# Substitutions in a nanobody directed at a VRR-NUC domain protein

The target was a VRR-NUC domain-containing protein from *Sphingomonas*, possibly a single domain of it. The site considered here comprised a strand, its adjoining loop, nearby helices and the N-terminal segment.

Target sequence: MTRIRRQSPPKLAERPIQRANIQLLAMMGCHAVHTPNGSHLAGDAVARAKQTAALKGDGVRPGFPDLTVLDQRQPRVGFMEVKREGRVDLDPDQVWWRDELQRLGFPWALVNTPDGGAVALRSWGWR

Starting nanobody sequence: EVQLVESGGGLVQPGGSLRLSCAASGFTINKKDVIHWVRRAPGKGEELVARLIIFVDYTYYADSVKGRFTISADISKNTAYLQMNSLRVEDTAVYYCARSEIYVGNGIIYYYIDHWGQGTLVTVSS

This is the structural model for those sequences.
């Protein structure tokens, strides 16, 4: 039988998906901590460049995953990039961080559904 | 042969209730499965109504049905259910149950719905 590939139509923006996954991960025994990445800076180009430089000086890195996930049962950490429903595209900074985190031995996942966090934990062998 | 067979559809008045069943055969519903209920209303595309991730007992509901519909599964009967309460005319649709196989590629999670039922018609009308 030919497998029919279908995803549900896109319905949710990124923020509701992020919130749903934070709640789900908490129910599954993890702390999911949102890491700001410096997007949506105010002002003209000069003001934004100054803000970007200040954030970089403070250690904020573009493309770093949205959620840092700490297992409450064992001392381990993983990372989740959150996208709106139906999206799987990564920008170059996000690709760089995925590859670097995986190279360092940390699990990384992209979640774009309210239940993606549960699938990620299973794929990591955590649950 | 893997099959999903829906039943329990029919004609009901607004405010009424129906319970849809989705009986699985050719495989055993287990904790690794994701069960979906999808509906197609006249003049509209497919809408995800509810999703159940069995191993964490997590449920998702479309806003249009939240608080009125409940998805569940009884592994011992190899059957999933959709309890529909406080039905409205807008709930009129063919309802399909579906099962996902999950694929993970380089940290990206893909949901492949690999089996669909043939659907059961729910008509909500005076």
């Amino acid at each position: 039988m030919t497998r029919i590939r279908r995803q549900s139509p896109p319905k949710l923006a990124e923020r509701p998906i992020q919130r749903a996954n934070i709640q789900l991960l908490a129910m599954m025994g993890c702390h999911a901590v949102h890491t700001p990445n410096g997007s949506h800076l105010a002002g003209d180009a000069v003001a934004r460049a100054k803000q970007t430089a200040a954030l970089k000086g403070d250690g904020v890195r573009p493309g770093f995953p949205d959620l840092t996930v700490l297992d409450q049962r064992q001392p381990r950490v993983g990372f989740m990039e959150v996208k709106r429903e139906g999206r799987v595209d990564l920008d170059p900074d996000q690709v760089w961080w995925r590859d670097e985190l995986q190279r360092l031995g940390f699990p990384w996942a992209l979640v774009n559904t309210p239940d993606g966090g549960a699938v990620a934990l299973r794929s990591w062998g955590w649950r | 042969e893997v099959q999903l067979v829906e039943s329990g559809g029919g004609l009901v008045q607004p405010g009424g209730s129906l319970r849809l069943s989705c009986a699985a055969s050719g495989f055993t519903i287990n904790k690794k499965d994701v069960i979906h209920w999808v509906r197609r209303a006249p003049g509209k595309g497919e809408e995800l109504v509810a999703r159940l991730i069995i191993f964490v007992d997590y449920t998702y509901y479309a806003d249009s049905v939240k608080g009125r519909f409940t998805i569940s599964a009884d592994i011992s009967k190899n059957t999933a259910y959709l309890q529909m309460n406080s039905l409205r005319v807008e709930d009129t649709a063919v309802y399909y149950c579906a099962r996902s196989e999950i694929y993970v590629g380089n940290g990206i999670i893909y949901y492949y719905i690999d089996h669909w039922g043939q659907g059961t018609l729910v008509t909500v009308s005076s």

On the target, the strand spanned Trp108 to Val111 and the loop Asn112 to Asp115, followed by a helix bearing Ala118, Val119, Ala120 and Arg122. Numbering is sequential along each chain and follows no antibody scheme. All structures and outcomes were computational predictions, untested by experiment. Each variant was compared with its parent sequence, the best design up to that point. Substitutions refer to the nanobody, whose binding loops are CDR1, CDR2 and CDR3.

## Asn106→Gly + Ile109→Val + Tyr110→Ser

These CDR3 residues had no assignable contacts, because the starting nanobody could not be placed reliably on the target. In essence, shrinking all three pushed predicted binding downward. The variant's placement was also uncertain, leaving the decline unexplained.

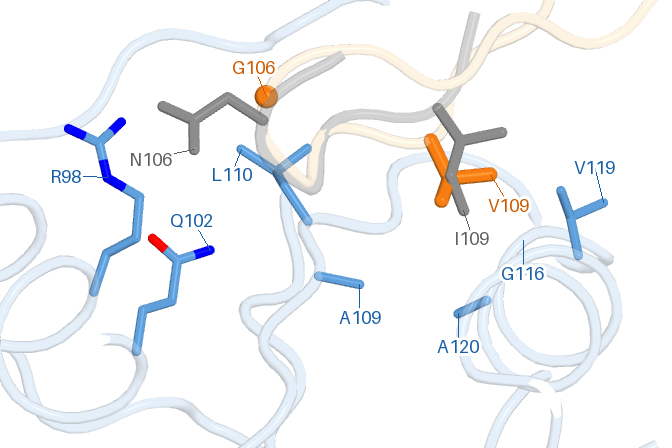
Ile109→Val and Asn106→Gly (old side chains gray, new orange), with target residues in blue, including Arg98, Leu110 and Val119. In every panel, a dashed line is a polar contact in that particular model; the text follows the consensus of the predictions, so the two can differ.

## Arg51→Ser + Glu101→Gln + Tyr111→Arg

These substitutions removed a positive charge from CDR2 and made CDR3 more positive, at positions without known partners. Applied to the parent sequence, they yielded a looser predicted binder, with no dependable pose to interpret.

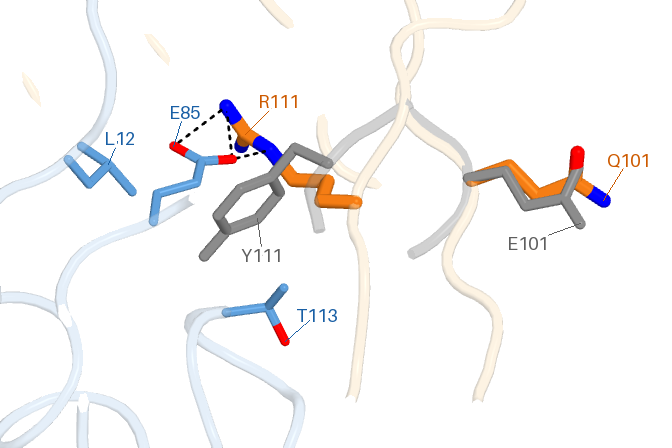
Tyr111→Arg and Glu101→Gln with target Leu12, Glu85 and Thr113, the parent overlaid on the variant's pose.

## Arg51→Tyr + Ile109→Val + Tyr110→Asp

Here CDR2 gained an aromatic ring, while CDR3 lost a methyl group and traded a ring for an acid. The original contacts were unknown. The predicted effect on target binding was unfavorable, and the interface remained undefined.

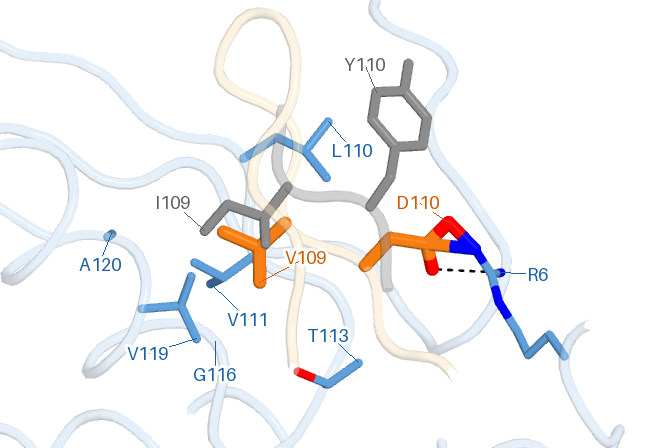
Ile109→Val and Tyr110→Asp with target Arg6, Leu110 and Val119.

## Ile102→Leu + Asn106→Gly + Ile109→Val

Two conservative aliphatic exchanges accompanied a new glycine in the still unplaced CDR3. After these substitutions, the nanobody showed a loss in computed affinity. Glycine may have loosened the loop, but no reliable structure supported that inference.

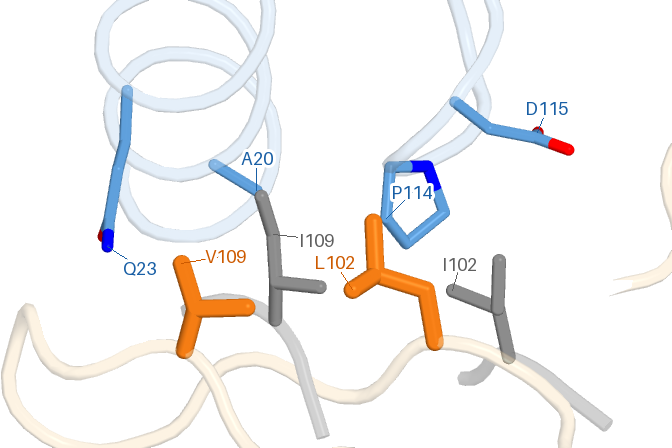
Ile109→Val and Ile102→Leu with target Ala20, Gln23, Pro114 and Asp115, the parent overlaid on the variant's pose.

## Lys32→Ile + Phe55→Val + Tyr110→Trp

One residue in each CDR, none with an established contact, was replaced by a hydrophobic one. The combination was a loss for predicted binding, and no trustworthy pose emerged to explain it.

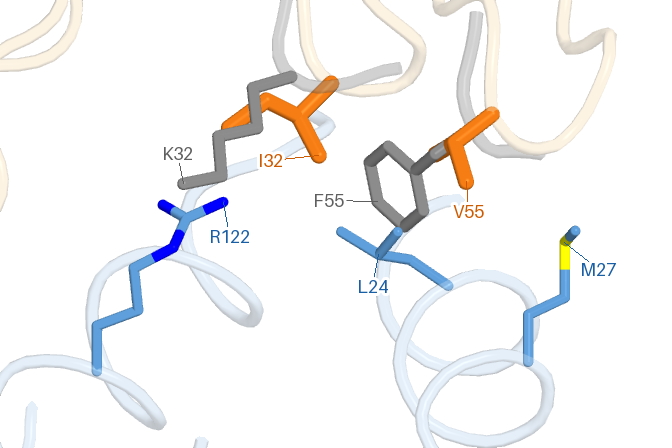
Phe55→Val and Lys32→Ile with target Leu24, Met27 and Arg122, the parent overlaid on the variant's pose.

## Val56→Ala + Tyr58→Phe + Ile109→Tyr

This variant trimmed two CDR2 side chains and enlarged one in CDR3, all with undetermined partners. Overall, the substitutions pushed modelled binding downward. The orientation on the target stayed unresolved.

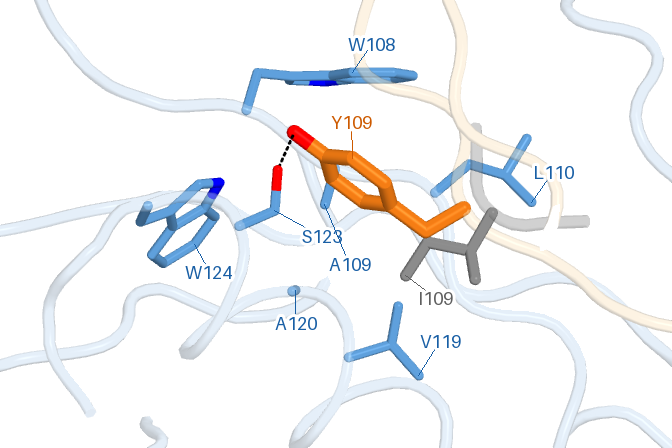
Ile109→Tyr with target Trp108, Leu110, Val119 and Ala120.

## Ile53→Ser + Tyr58→Asp + Gly107→Val

CDR2 became more polar and a CDR3 glycine acquired a branched side chain, again without known prior contacts. These substitutions yielded a weaker predicted binder that could not be placed securely. The starting design remained the parent sequence.

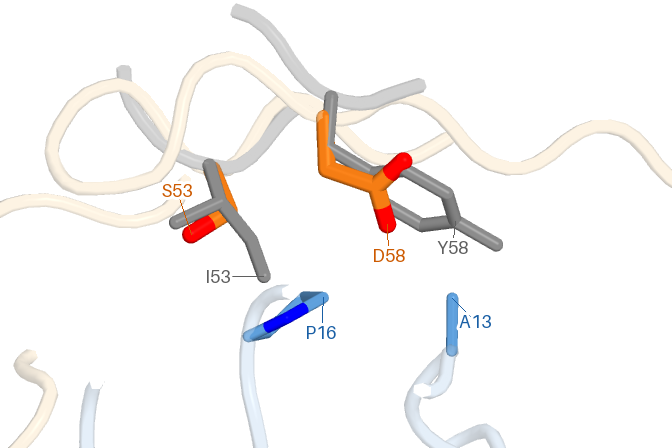
Tyr58→Asp and Ile53→Ser with target Ala13 and Pro16, the parent overlaid on the variant's pose.

## Val56→Ile + Val104→Ile + Tyr110→Ser

Valines in CDR2 and CDR3 each gained a carbon, and CDR3 lost a ring; none of the old residues had defined partners. For binding to the target, the prediction was favorable, and this variant became the parent sequence.

A credible pose now appeared. Ile56 rested against target Ala118 and Arg122, and Ile104 against target Val119, while Ser110 made no persistent contact. The longer side chains plausibly covered the helix better, although no substitution was tested alone.

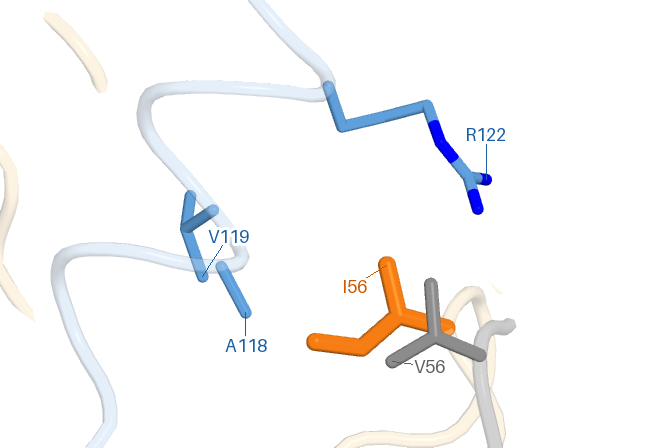
Val56→Ile with target Ala118, Val119 and Arg122, the parent overlaid on the variant's pose.

## Ile54→Leu + Ile104→Val + Ile109→Val

Ile54 in CDR2 had no stable partner. In CDR3, Ile104 touched target Val119, while Ile109 lay against target Val119 and Ala120 and shared a backbone hydrogen bond with target Leu110. After the substitutions, predicted affinity fell far below the parent's, and the pose became unreliable. Shortening two side chains that met the same valine probably weakened a shared hydrophobic patch.

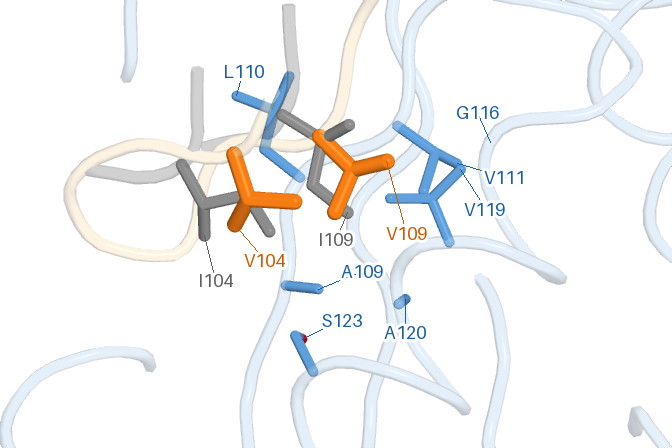
Ile109→Val and Ile104→Val with target Leu110, Val119 and Ala120.

## Ile56→Ala + Gly107→Thr + Ile113→Leu

Ile56 contacted target Ala118 and Arg122, Gly107 paired its backbone with target Leu110, and Ile113 in CDR3 had no consistent contact. Replacing them was a large loss for predicted binding. No secure pose survived, perhaps because alanine could not reach the helix or threonine disturbed a backbone conformation suited to glycine.

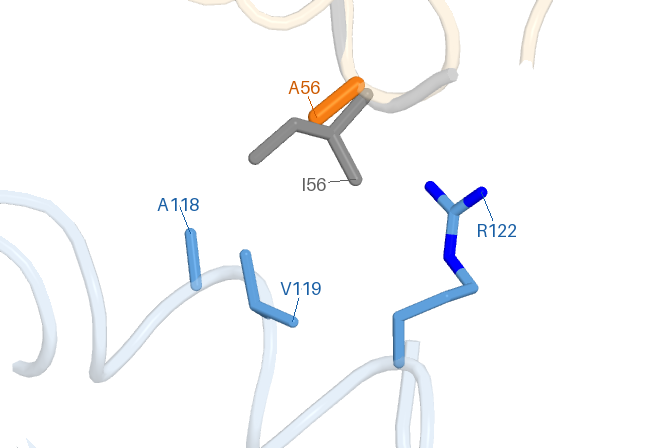
Ile56→Ala overlaid on the parent's pose, with target Ala118, Val119 and Arg122.

## Phe55→Tyr + Tyr111→Thr + Ile113→Gln

Phe55 lay against target Val119 and Arg122, its backbone hydrogen-bonding to the latter. Tyr111 both packed against and hydrogen-bonded to target Thr113 and Asp115, whereas Ile113 had no regular partner. Taken together, the substitutions drove predicted binding sharply downward and left the placement uncertain. Threonine was probably too short to replace Tyr111, though the other changes may have contributed.

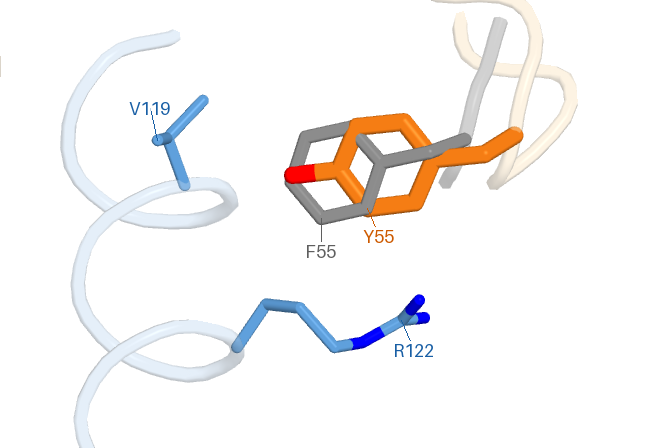
Phe55→Tyr overlaid on the parent's pose, with target Val119 and Arg122.

## Gly107→Leu + Ile108→Trp + Tyr111→Asn

In CDR3, Gly107 paired with the target strand, Ile108 nestled against target Val88, Trp108 and Leu110, and Tyr111 engaged the target loop. Their replacement yielded a far looser predicted binder with no reliable pose. Added bulk may have obstructed strand pairing, and asparagine lacked tyrosine's reach and aromatic surface.

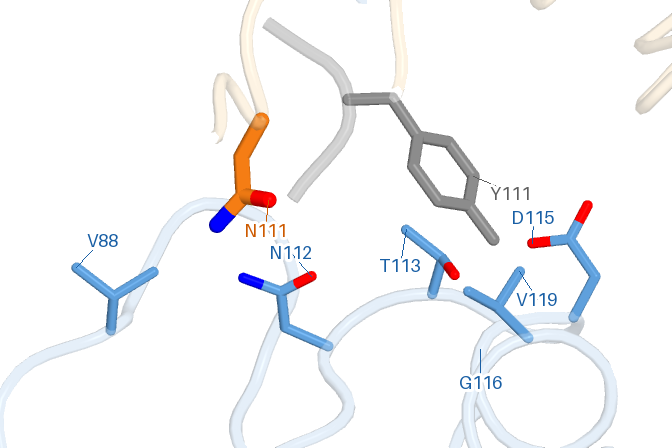
Tyr111→Asn overlaid on the parent's pose, with target Thr113, Asp115 and Val119.

## Phe55→Leu

This lone substitution removed the CDR2 ring that lay against target Val119 and Arg122. Its predicted effect on binding was favorable, and it was carried forward.

Leu55 only grazed those residues. Elsewhere, Ser110 gained a hydrogen bond to target Asn112, while packing was lost between Tyr60 and target Pro114 and between Asn106 and target Arg98. The smaller side chain may have let the nanobody settle differently, since its own contacts did not explain the gain.

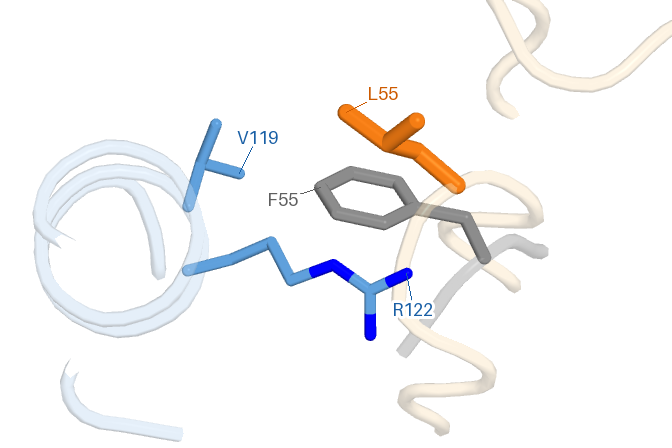
Phe55→Leu with target Val119 and Arg122.

## Leu55→Phe + Ile109→Val + Ser110→Tyr

Leu55 brushed the target helix, Ile109 engaged both strand and helix, and Ser110 hydrogen-bonded to target Asn112. After the substitutions, the nanobody showed a large loss in computed affinity and lacked a credible pose. Phe55 had previously been compatible with a defined pose, so reduced packing at position 109 or added bulk at 110 seemed likelier causes.

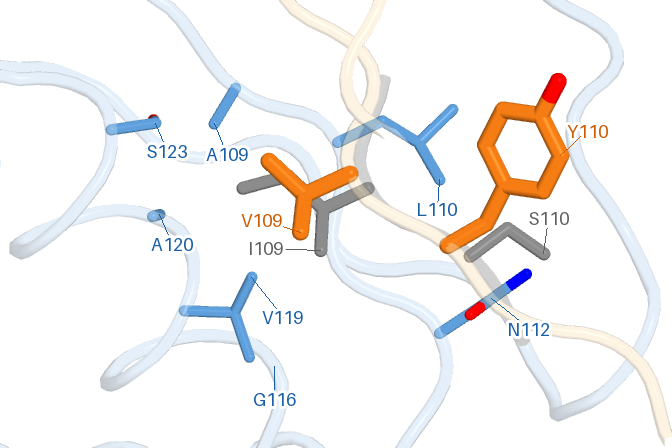
Ile109→Val and Ser110→Tyr with target Leu110, Asn112, Val119 and Ala120.

## Arg51→Tyr + Leu55→Ile + Ile104→Lys

Arg51 in CDR2 formed a salt bridge with target Asp115, Leu55 skimmed the helix, and Ile104 touched target Val119. This set was a major loss for predicted binding, leaving no dependable placement. Removing the ion pair and bringing a charge to a hydrophobic contact were both plausible causes.

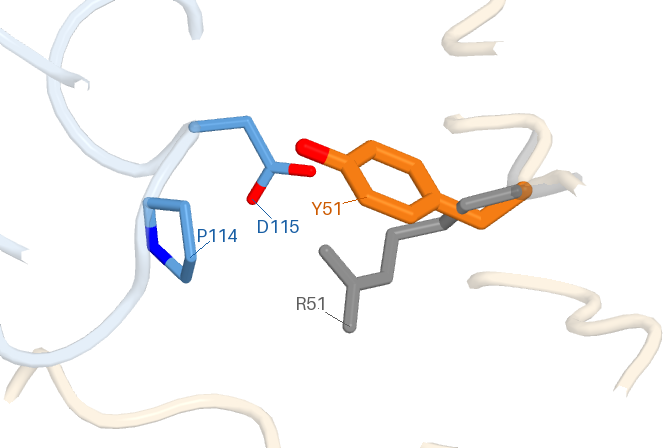
Arg51→Tyr overlaid on the parent's pose, with target Pro114 and Asp115.

## Ile56→Phe + Asn106→Glu + Gly107→Phe

Ile56 covered target Ala118, Val119 and Arg122, Asn106 lightly touched target Arg98, Gln102 and Trp108, and Gly107 paired with target Leu110. In sum, the substitutions pushed modelled binding steeply downward, and the pose became uncertain. The two rings may have crowded places where the chains approached closely.

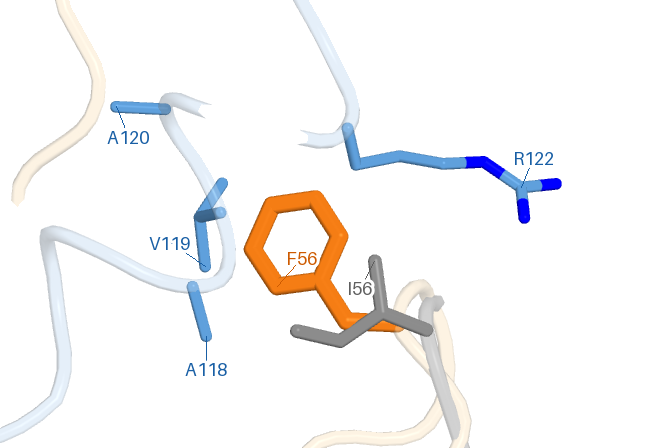
Ile56→Phe overlaid on the parent's pose, with target Ala118, Val119, Ala120 and Arg122.

## Asp33→Thr + Ile54→Leu + Tyr112→Asp

These residues, one in each CDR, had no lasting contact with the target. Applied to the parent sequence, the substitutions yielded a tighter predicted binder and were retained.

The new residues made no lasting contact either. However, framework Val38 now met target Pro9, and Asn106 packed against target Arg98 and hydrogen-bonded to target Gln102. Ile104 lost its contact with target Val119, and Ser110 its bond to target Asn112. The benefit was presumably indirect, perhaps through loop shape, and could not be assigned to one substitution.

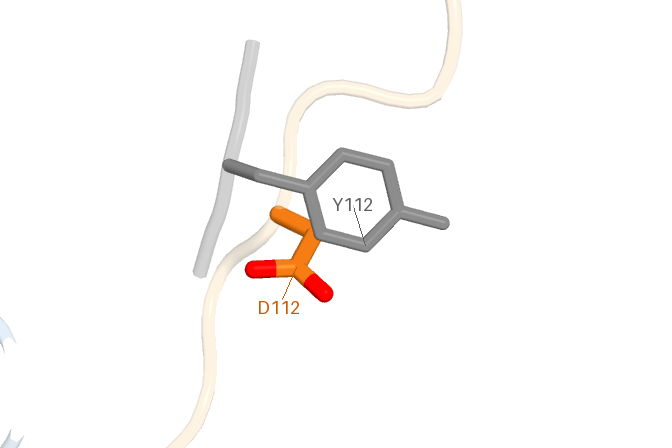
Tyr112→Asp, with no target residue near enough to be drawn.

## Asp33→Thr + Ile54→Leu + Phe55→Leu + Val56→Ile + Val104→Ile + Tyr110→Ser + Tyr112→Asp

The best design overall carried these seven substitutions. Its predicted binding was far better than that of the starting nanobody, although its interface was modelled with only moderate confidence.

Final nanobody sequence: EVQLVESGGGLVQPGGSLRLSCAASGFTINKKTVIHWVRRAPGKGEELVARLILLIDYTYYADSVKGRFTISADISKNTAYLQMNSLRVEDTAVYYCARSEIYIGNGIISYDIDHWGQGTLVTVSS

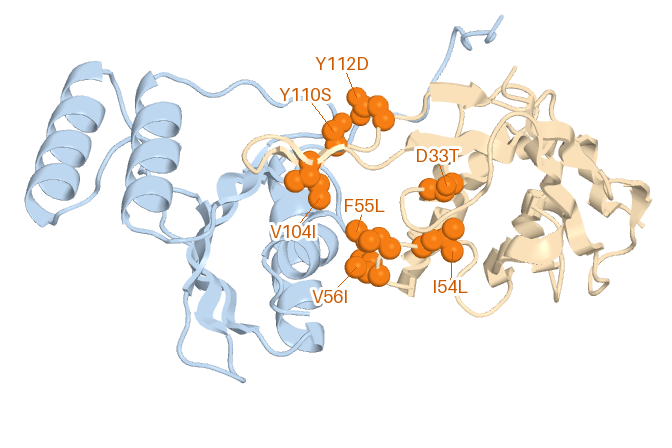
The final complex, with the target pale blue, the nanobody pale orange and side chains differing from the start as orange spheres.

## What the predictions favored at this site

The predictions favored a CDR3 that paired with the backbone of target Leu110 through Gly107 and Ile109, with isoleucines at 108 and 109 covering the neighboring hydrophobic surfaces. Against the target helix, they favored medium-sized aliphatic side chains, supplied by Ile53, Leu55 and Ile56. Only the preference for leucine over phenylalanine at 55 was tested in isolation.

At target Asp115, the favored arrangement combined a positive charge from Arg51, a hydrogen-bonding aromatic residue in Tyr111, and packing from Tyr58. At the margins, Asn106 offered a polar partner to target Gln102, and framework Val38, Glu46 and Trp116 met the target's N-terminal segment.

The predictions disfavored combinations that gave nanobody position 107 a side chain, shortened Ile109, replaced Arg51 or Tyr111, or made position 56 much smaller or larger. They favored preserving these contacts while making modest aliphatic adjustments near the helix and varying loop residues outside the interface.